An antibody Fv against a UBN2 domain-containing protein

The surface our antibody covers is mostly helical, with acidic side chains beside a hydrophobic patch and a few loop residues at the margins. It belongs to a UBN2 domain-containing protein from Dorcoceras hygrometricum, and our sequence may represent just one domain. All the structures and binding effects we discuss are computed, not measured.

Here is the target: MFSKIQTCTIAREIWEKLTQICEGNEETKENKVIVALRKFELIKMKPEETMTEFDERFSSLVIELARLNKTYRNRELDLKVMQALPKE

And here is the starting antibody: VH: QVHLQQSGAELLRPGTSVKMSCKASGYISIYAYMGWTKQRPGHGLEWIGDIYLDTGSTNYNEKFKGKATLTADKSSSTAYMQFSSLTSEDSAIYYCARYVPRLLSRRLDYYWGQGTSVTVSS VL: DIILTQDELSNPVTSGESVSISCRSSKSLLLILGINLLNWFLQRPGQSPQLLIYLASNRASGVSDRFSGSGSGTDFTLEISRVKAEDVGVYYCQQILSSPVTFGGGTKLEIK

Modelled complex:
């Protein structure tokens, strides 16, 4: 479980990275970045998706972002995973 | 387990094109990458690019952009790499590799094909 | 591009000896969750590469516990204890953090 202090730090770092991305403005590359960030913002475990399948899908998204020079700290990913999983 | 079977050796003339294949069998995740790597005799490994099989999105080493074209056919679980305008510098073994990151579980599946030998001679 | 530098082993290794192979990255490979996006492969003579260690420190399925990986950030080490004849080949590190994906130049292991 994440502490509230850890969660606040992660949220602030996410906002800083998003601001940096939104200020970039090369057509094709920046469209890929915007799409990838939207996927990251909206990612949820799908109905009928196994935990392994979600891990694979989430991991490829993280790698896509890293290849676009967008990286996240451990706590940002932990928070996103908690938000993306169903409450069970 | 995943097995990758690559197409057979090629002997080609300069200026021609070649399309090689890499067929996956066994357990196949749709969230896999298929990467391609060049190895000239006596040299190390040089990454050409990969294709994300879910979306068909490609990433190329800039050195091979315009030279290599990566495609995939989900229905046959086969990835392809086409090389154009062949020269003697393209003589090498070309490996496909399929990898599936699972960072939340701290795992990475990574399998290599047997390689396709390409010889370009005048 | 991220450059991975591997040192050469100066001499053939005696069977049963332990050996360390280094890989240094021009940029930190530490991603999130404490994960370093560095892999180790062995290419035995005449064969395709084989995964040994993934994500810096995890042994691939079927790989002997004589192999271990360590390091974080920019400095990584592959340790091989009790070296055997079957360990002969070229060892490559690889990073998958950044495009292009890159390999180290390789470290050749020979046994006398």
């Amino acid at each position: 479980m994440f502490s509230k202090i850890q969660t606040c730090t992660i949220a602030r770092e996410i906002w800083e990275k998003l601001t940096q991305i939104c200020e970039g403005n090369e057509e094709t590359k920046e469209n890929k970045v915007i799409v990838a960030l939207r996927k990251f913002e909206l990612i949820k475990m799908k109905p009928e998706e196994t935990m392994t399948e979600f891990d694979e899908r989430f991991s490829s998204l993280v790698i896509e972002l890293a290849r676009l020079n967008k990286t996240y700290r451990n706590r940002e990913l932990d928070l996103k995973v908690m938000q993306a999983l169903p409450k069970e | 387990q995943v097995h990758l079977q690559q197409s057979g050796a090629e002997l080609l003339r300069p200026g021609t094109s070649v399309k090689m294949s890499c067929k996956a069998s066994g357990y196949i995740s749709i969230y896999a990458y298929m990467g391609w790597t060049k190895q000239r005799p006596g040299h190390g490994l040089e990454w050409i690019g990969d294709i994300y099989l879910d979306t068909g999105s490609t990433n190329y080493n800039e050195k091979f952009k315009g030279k290599a074209t990566l495609t995939a056919d989900k229905s046959s679980s086969t990835a392809y790499m086409q090389f154009s305008s062949l020269t003697s510098e393209d003589s090498a073994i070309y490996y496909c590799a399929r990898y599936v990151p699972r960072l939340l579980s701290r795992r990475l599946d990574y399998y290599w094909g047997q390689g396709t030998s390409v010889t370009v001679s005048s | 591009d991220i450059i991975l530098t591997q040192d050469e082993l100066s001499n053939p290794v005696t069977s049963g000896e332990s050996v360390s192979i280094s890989c240094r990255s021009s940029k930190s490979l530490l991603l999130i969750l404490g994960i370093n996006l560095l892999n180790w492969f062995l290419q035995r003579p005449g064969q395709s590469p084989q995964l040994l260690i993934y994500l810096a420190s995890n042994r691939a399925s079927g790989v002997s516990d004589r192999f271990s990986g360590s390091g974080s950030g920019t400095d990584f080490t592959l340790e091989i204890s009790r070296v055997k004849a079957e360990d002969v080949g070229v060892y490559y590190c690889q990073q998958i953090l950044s495009s292009p994906v890159t390999f180290g130049g390789g470290t050749k292991l020979e046994i006398k």

Numbering runs sequentially along each chain. Antibody residues are marked heavy or light, and unmarked residues belong to the target. Initially, heavy CDR3 lies across D55, E56 and the hydrophobic patch around F58, light CDR1 reaches N74 and L77, and heavy D50 pairs with R67. We compare each candidate with the reference, the best design so far, beginning with this one.

Candidate 1 combines heavy S29G, R102L and L103G with light L33I, and is predicted to be severely damaging. No reliable binding arrangement emerges. In the reference, heavy S29 hydrogen-bonds to E56, heavy R102 forms a salt bridge with it, and heavy L103 rests against S59 and V62. Removing those side chains plausibly costs a lot, but we cannot apportion the blame.

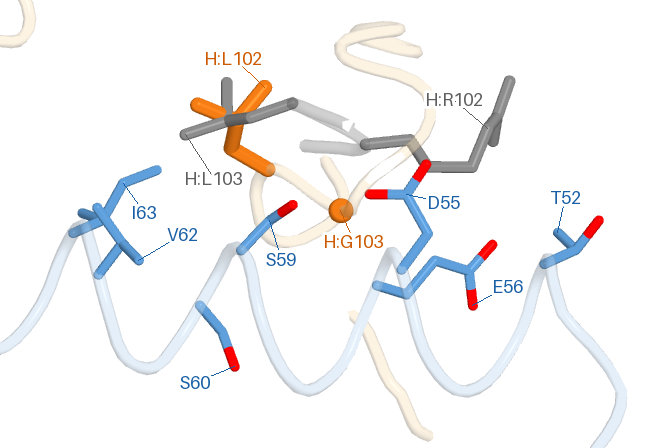
Heavy R102L and L103G overlaid on the reference pose near D55, E56, S59 and V62, with old side chains gray, new ones orange and target residues blue. These views use one predicted model apiece and draw its polar contacts as dashes; a bond that most other predictions lack is treated as absent in the text.

Candidate 2, heavy V100Y in CDR3, is predicted to be neutral. Tyrosine leans against E56 as valine does. Nearby, heavy Y27 gains a hydrogen bond to E56, and heavy Y31 gains one to K46 while leaving E53. Light I32 also leaves N74. The changes seem to balance, and we keep valine.

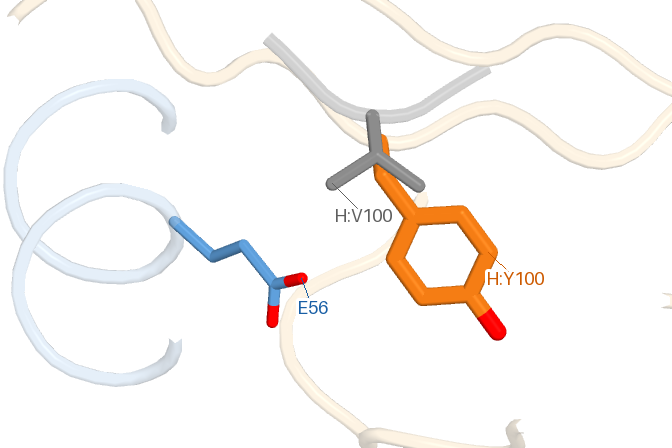
Heavy V100Y beside target E56.

With heavy D50P and P101R and light L31N and S99A, candidate 3 is predicted to impair binding sharply. The complex cannot be modelled with confidence. Proline cannot reproduce the salt bridge from heavy D50 to R67, and polar side chains replace the nonpolar ones meeting I63 and V62. Any of these could contribute.

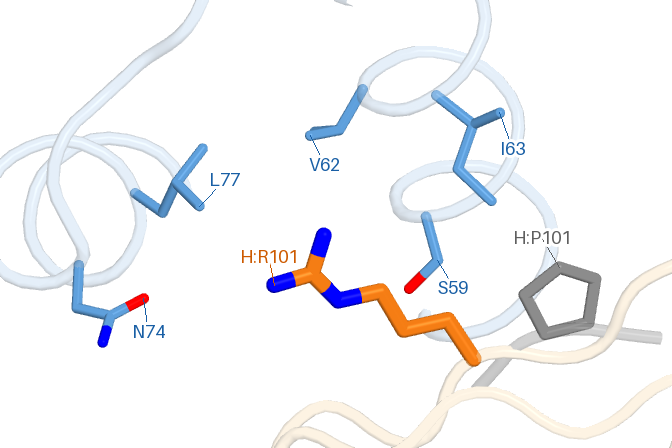
Heavy P101R with target S59, V62 and I63.

Candidate 4 makes the CDR1 replacement heavy Y31K, which is predicted to be tolerated. Tyrosine lies along E53, E56 and R57, and lysine retains the latter two. Despite the acidic neighbours, it forms no salt bridge, and the reference stands.

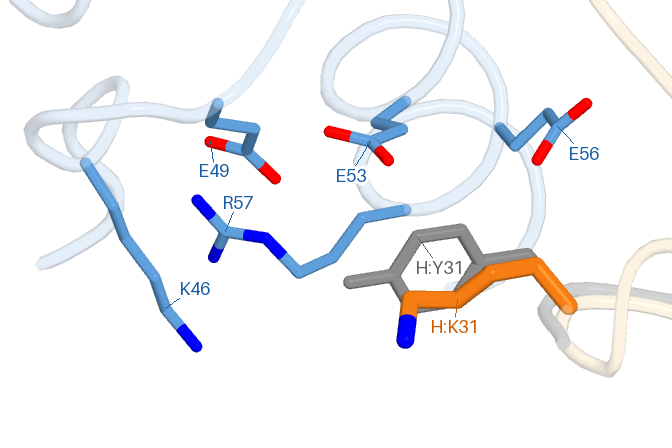
Heavy Y31K near target E53, E56 and R57.

For candidate 5, heavy S105T in CDR3, the modelled interface is about as good as before. Both residues hydrogen-bond to D55 through backbone and side chain. The added methyl group apparently fits without contributing, so serine stays.

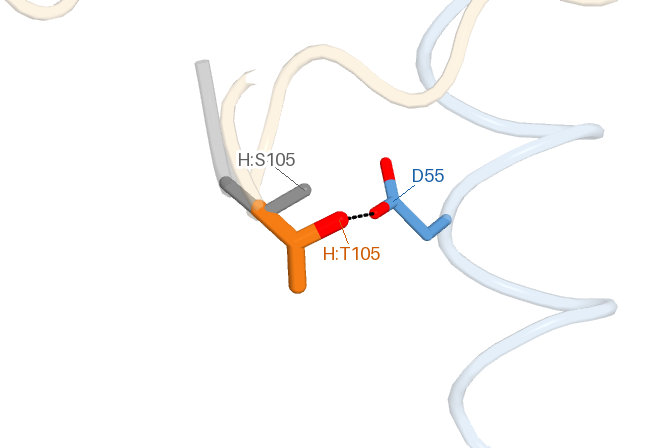
Heavy S105T beside target D55.

Candidate 6 brings together heavy Y33A, D50Y and L104N with light S99E, and is predicted to be strongly deleterious. We get no dependable pose. The replacements remove the hydroxyl that heavy Y33 offers the S60 backbone, the charge pairing with R67, and the leucine nestled against F54, F58 and V81. Their separate costs are unknown.

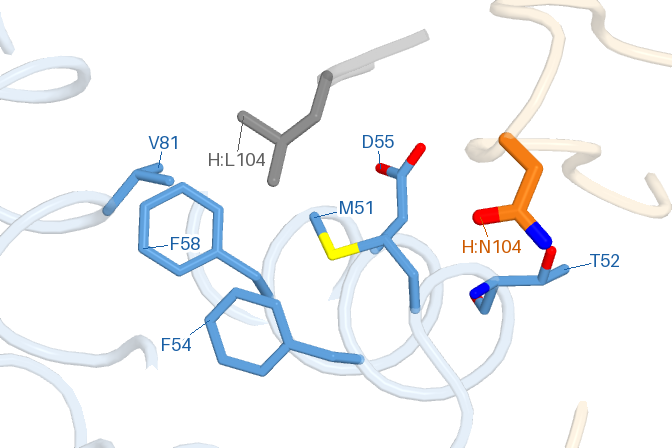
Heavy L104N superimposed on the reference pose near F54, D55, F58 and V81.

In candidate 7, heavy R102K is predicted to be neutral. Lysine gives up arginine's contact with D55 but preserves the salt bridge to E56, suggesting that either positive side chain can serve. We retain arginine.

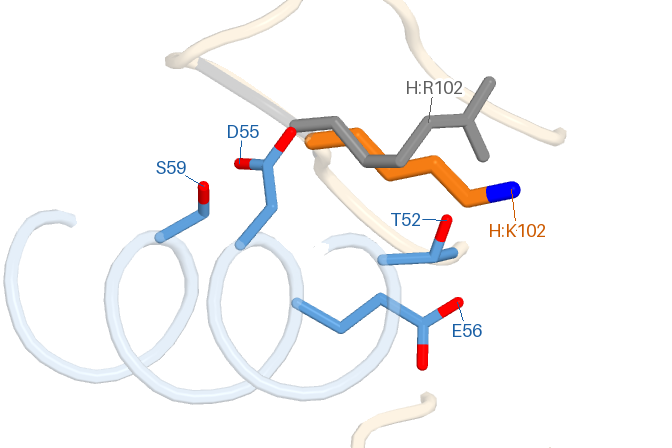
Heavy R102K with target D55 and E56.

Candidate 8, light I32F in CDR1, is predicted to improve binding. Isoleucine touches Y72, R73, N74 and L77. Phenylalanine trades the first two for F58 and V62, so its larger ring probably covers the hydrophobic patch better. This becomes the reference.

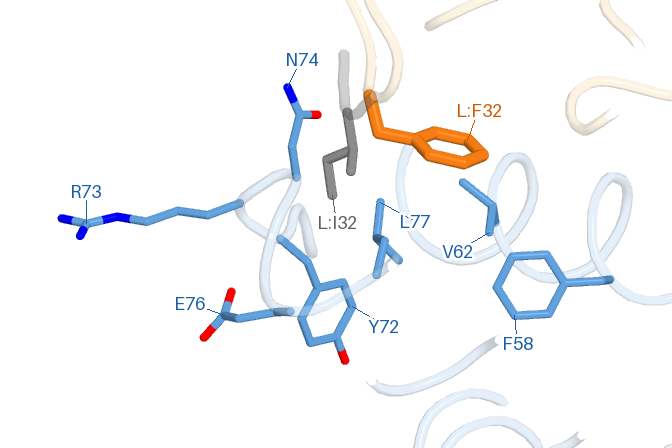
Light I32F among target F58, V62, N74 and L77.

Candidate 9 carries heavy S29T, S57A and L103A with light V101I, and the modelled interface deteriorates. Heavy T29 still bonds to E56, while heavy 57 and light 101 make little or no contact. Heavy A103 keeps its backbone hydrogen bonds to D55 and S59 but loses leucine's packing against S59 and I63. That is the likeliest cause, although it is not isolated.

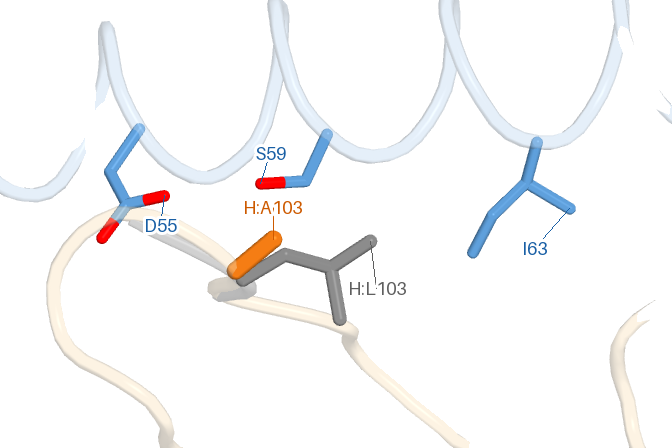
Heavy L103A near target D55, S59 and I63.

Heavy L104Q alone, candidate 10, is predicted to be damaging. Glutamine preserves the backbone bond to D55 and still meets F58, but loses F54 and V81. A polar amide seems a poor match for this nonpolar pocket.

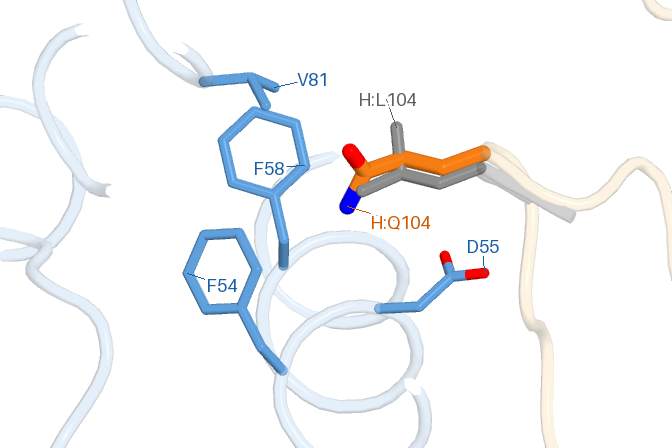
Heavy L104Q with target F54, D55, F58 and V81.

Candidate 11 has heavy S57N, L104G and S105G with light F32L, and is predicted to impair binding severely. Its placement on the target is uncertain. The glycines remove the pocket-filling leucine and a hydroxyl bonded to D55, and may loosen the loop, while the light chain loses its ring against the patch.

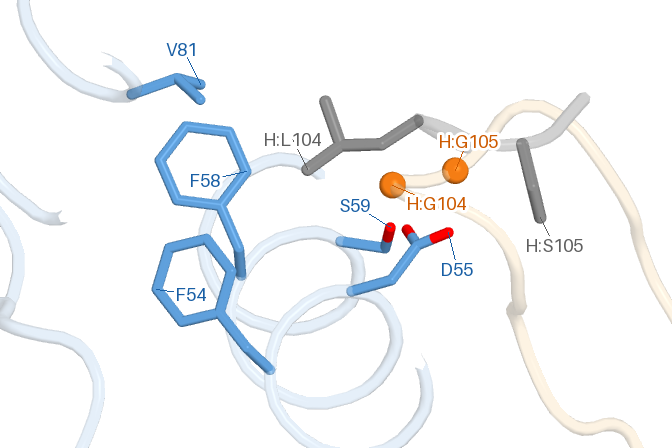
Heavy L104G and S105G laid over the reference pose near F54, D55, F58 and V81.

Candidate 12, with heavy Y33F, Y52F and L104R and light V101I, is predicted to be deleterious. Both phenylalanines touch S60 and now E64, but heavy 33 loses its hydrogen bond to the S60 backbone. Heavy R104 retains D55 and V81 while leaving F54 and F58. A new bond from heavy Y99 to R67 apparently cannot offset these losses.

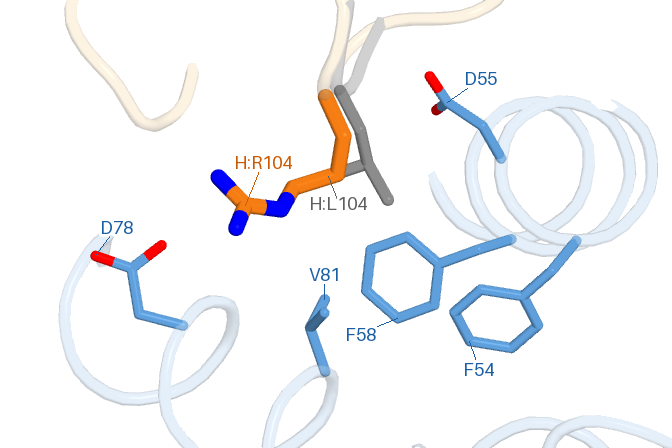
Heavy L104R among target F54, D55, F58 and V81.

Candidate 13 combines heavy Y27R, S29N and S105V with light L97V, and the set is predicted to be tolerated. Heavy N29 maintains the hydrogen bond to E56, and heavy 27 and light 97 remain peripheral. Heavy V105 bonds to D55 only through its backbone, so the hydroxyl may be dispensable, although gains elsewhere could mask a cost. The reference is unchanged.

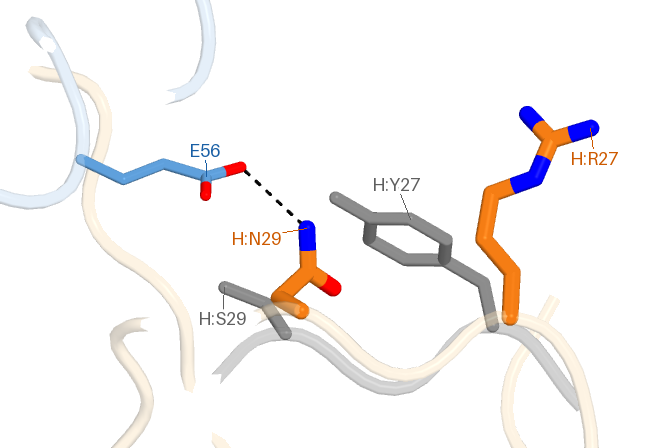
Heavy S29N and Y27R near target E56.

Candidate 14, light L33N in CDR1, is predicted to be advantageous. In the reference, leucine offers only a backbone hydrogen bond to N74. Asparagine keeps it, settles against N74 and adds a hydrogen bond to D78, while light F32 leaves N74. An amide seems to suit this polar edge, and we carry it forward.

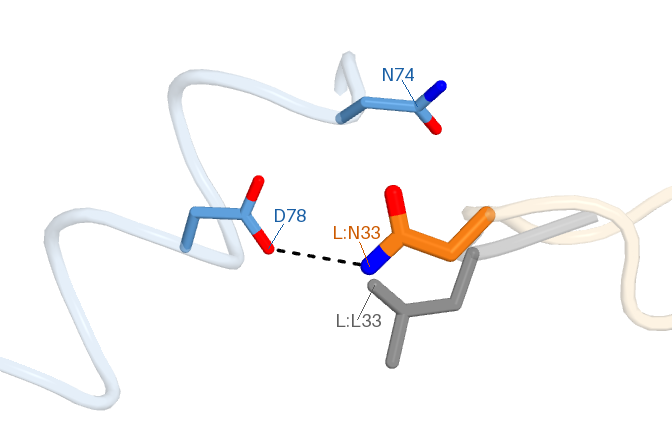
Light L33N beside target N74 and D78.

Candidate 15 joins heavy S105Q to light L31I, F32Y and L97Y, and the modelled interface improves. Heavy Q105 keeps the bonds to D55 and reaches T52. Light Y32 leaves V62, retains L77, and meets N74 and D78, taking over the D78 hydrogen bond from light N33. Light I31 stays against V62, which heavy L103 now touches in place of I63, and light Y97 only grazes the target. We cannot credit any single replacement, and all four enter the reference.

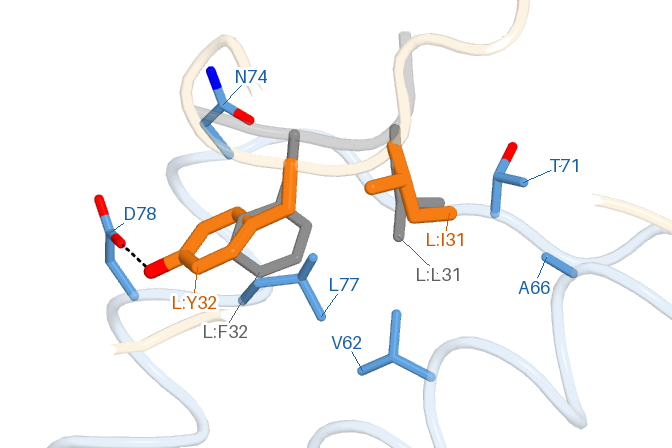
Light F32Y and L31I with target V62, N74, L77 and D78.

In candidate 16, heavy L103E is predicted to be highly damaging. The backbone bonds to D55 and S59 survive, but contact with V62 disappears. Light I31 also leaves V62, and light Y32 loses its bond to D78. A carboxylate is probably unwelcome beside hydrophobic residues on an already acidic surface.

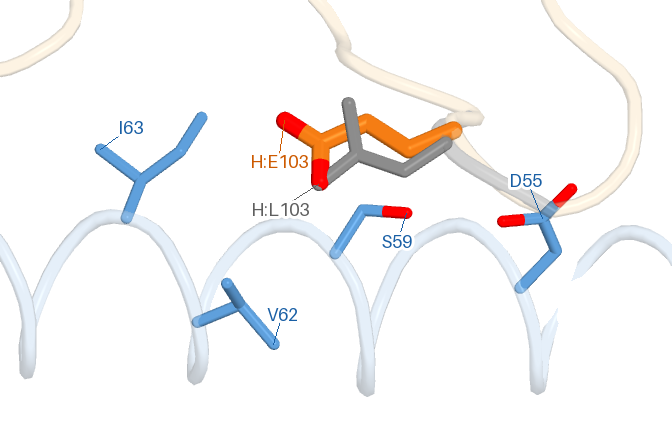
Heavy L103E near target D55, S59, V62 and I63.

Candidate 17 makes heavy L104F and Q105S with light Y32L and Y97L, and the modelled interface deteriorates greatly. Heavy F104 meets F58 and V81 but misses F54, heavy S105 no longer reaches T52, and light L32 retains only L77. Hydrophobicity alone may not suffice in the pocket, though the other replacements prevent a firm conclusion.

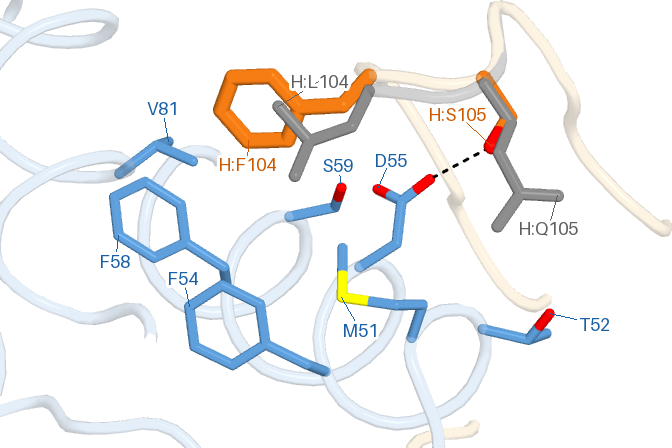
Heavy L104F and Q105S with target T52, F54, D55, F58 and V81.

Candidate 18, heavy Y27F, T58I and L104P with light S99D, is predicted to be very deleterious. No trustworthy complex is obtained. Heavy 27 and 58 scarcely meet the target in the reference, and light S99 lies against R67. Proline at heavy 104 is the natural suspect, since it removes both the leucine side chain and the backbone NH available to D55.

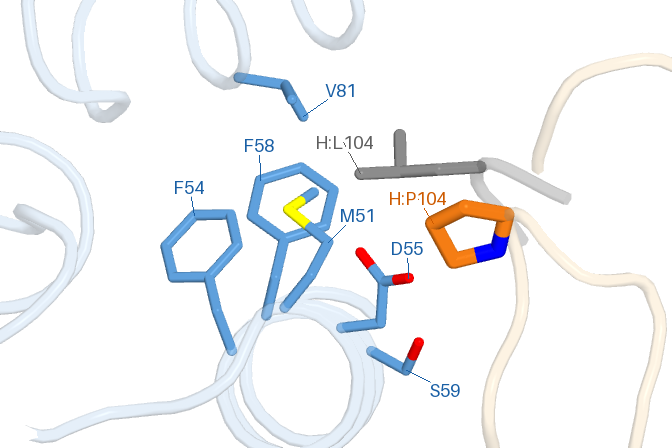
Heavy L104P placed on the reference pose near F54, D55, F58 and V81.

Our best design overall is therefore candidate 15, with a confidently modelled interface and far better predicted binding than the start. It carries heavy S105Q and light L31I, I32Y, L33N and L97Y.

Its sequence is: VH: QVHLQQSGAELLRPGTSVKMSCKASGYISIYAYMGWTKQRPGHGLEWIGDIYLDTGSTNYNEKFKGKATLTADKSSSTAYMQFSSLTSEDSAIYYCARYVPRLLQRRLDYYWGQGTSVTVSS VL: DIILTQDELSNPVTSGESVSISCRSSKSLLIYNGINLLNWFLQRPGQSPQLLIYLASNRASGVSDRFSGSGSGTDFTLEISRVKAEDVGVYYCQQIYSSPVTFGGGTKLEIK

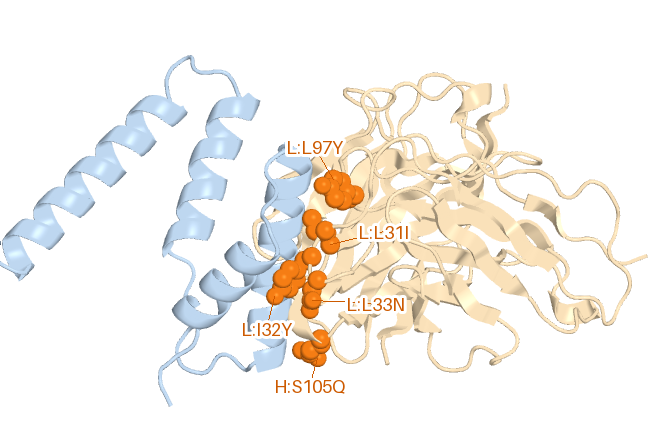
The whole final complex, with the target pale blue, the antibody pale orange and side chains differing from the start as orange spheres.

So what does this target want? The predictions favor a heavy CDR3 whose backbone at positions 103 to 105 hydrogen-bonds to D55, with leucine at heavy 103 against S59 and V62, and leucine at heavy 104 against F54, F58 and V81. Heavy 102 can be arginine or lysine for E56, and heavy 105 is permissive, with glutamine also reaching T52. In light CDR1, they favor an aromatic ring at 32 beside L77, asparagine at 33, and a hydrogen-bond donor within reach of D78.

The predictions argue most directly against glutamate at heavy 103 and glutamine at heavy 104. Evidence from combined replacements also discourages shrinking either leucine, putting proline or bulkier residues at heavy 104, or giving up the bonds from heavy Y33 to S60 and heavy D50 to R67.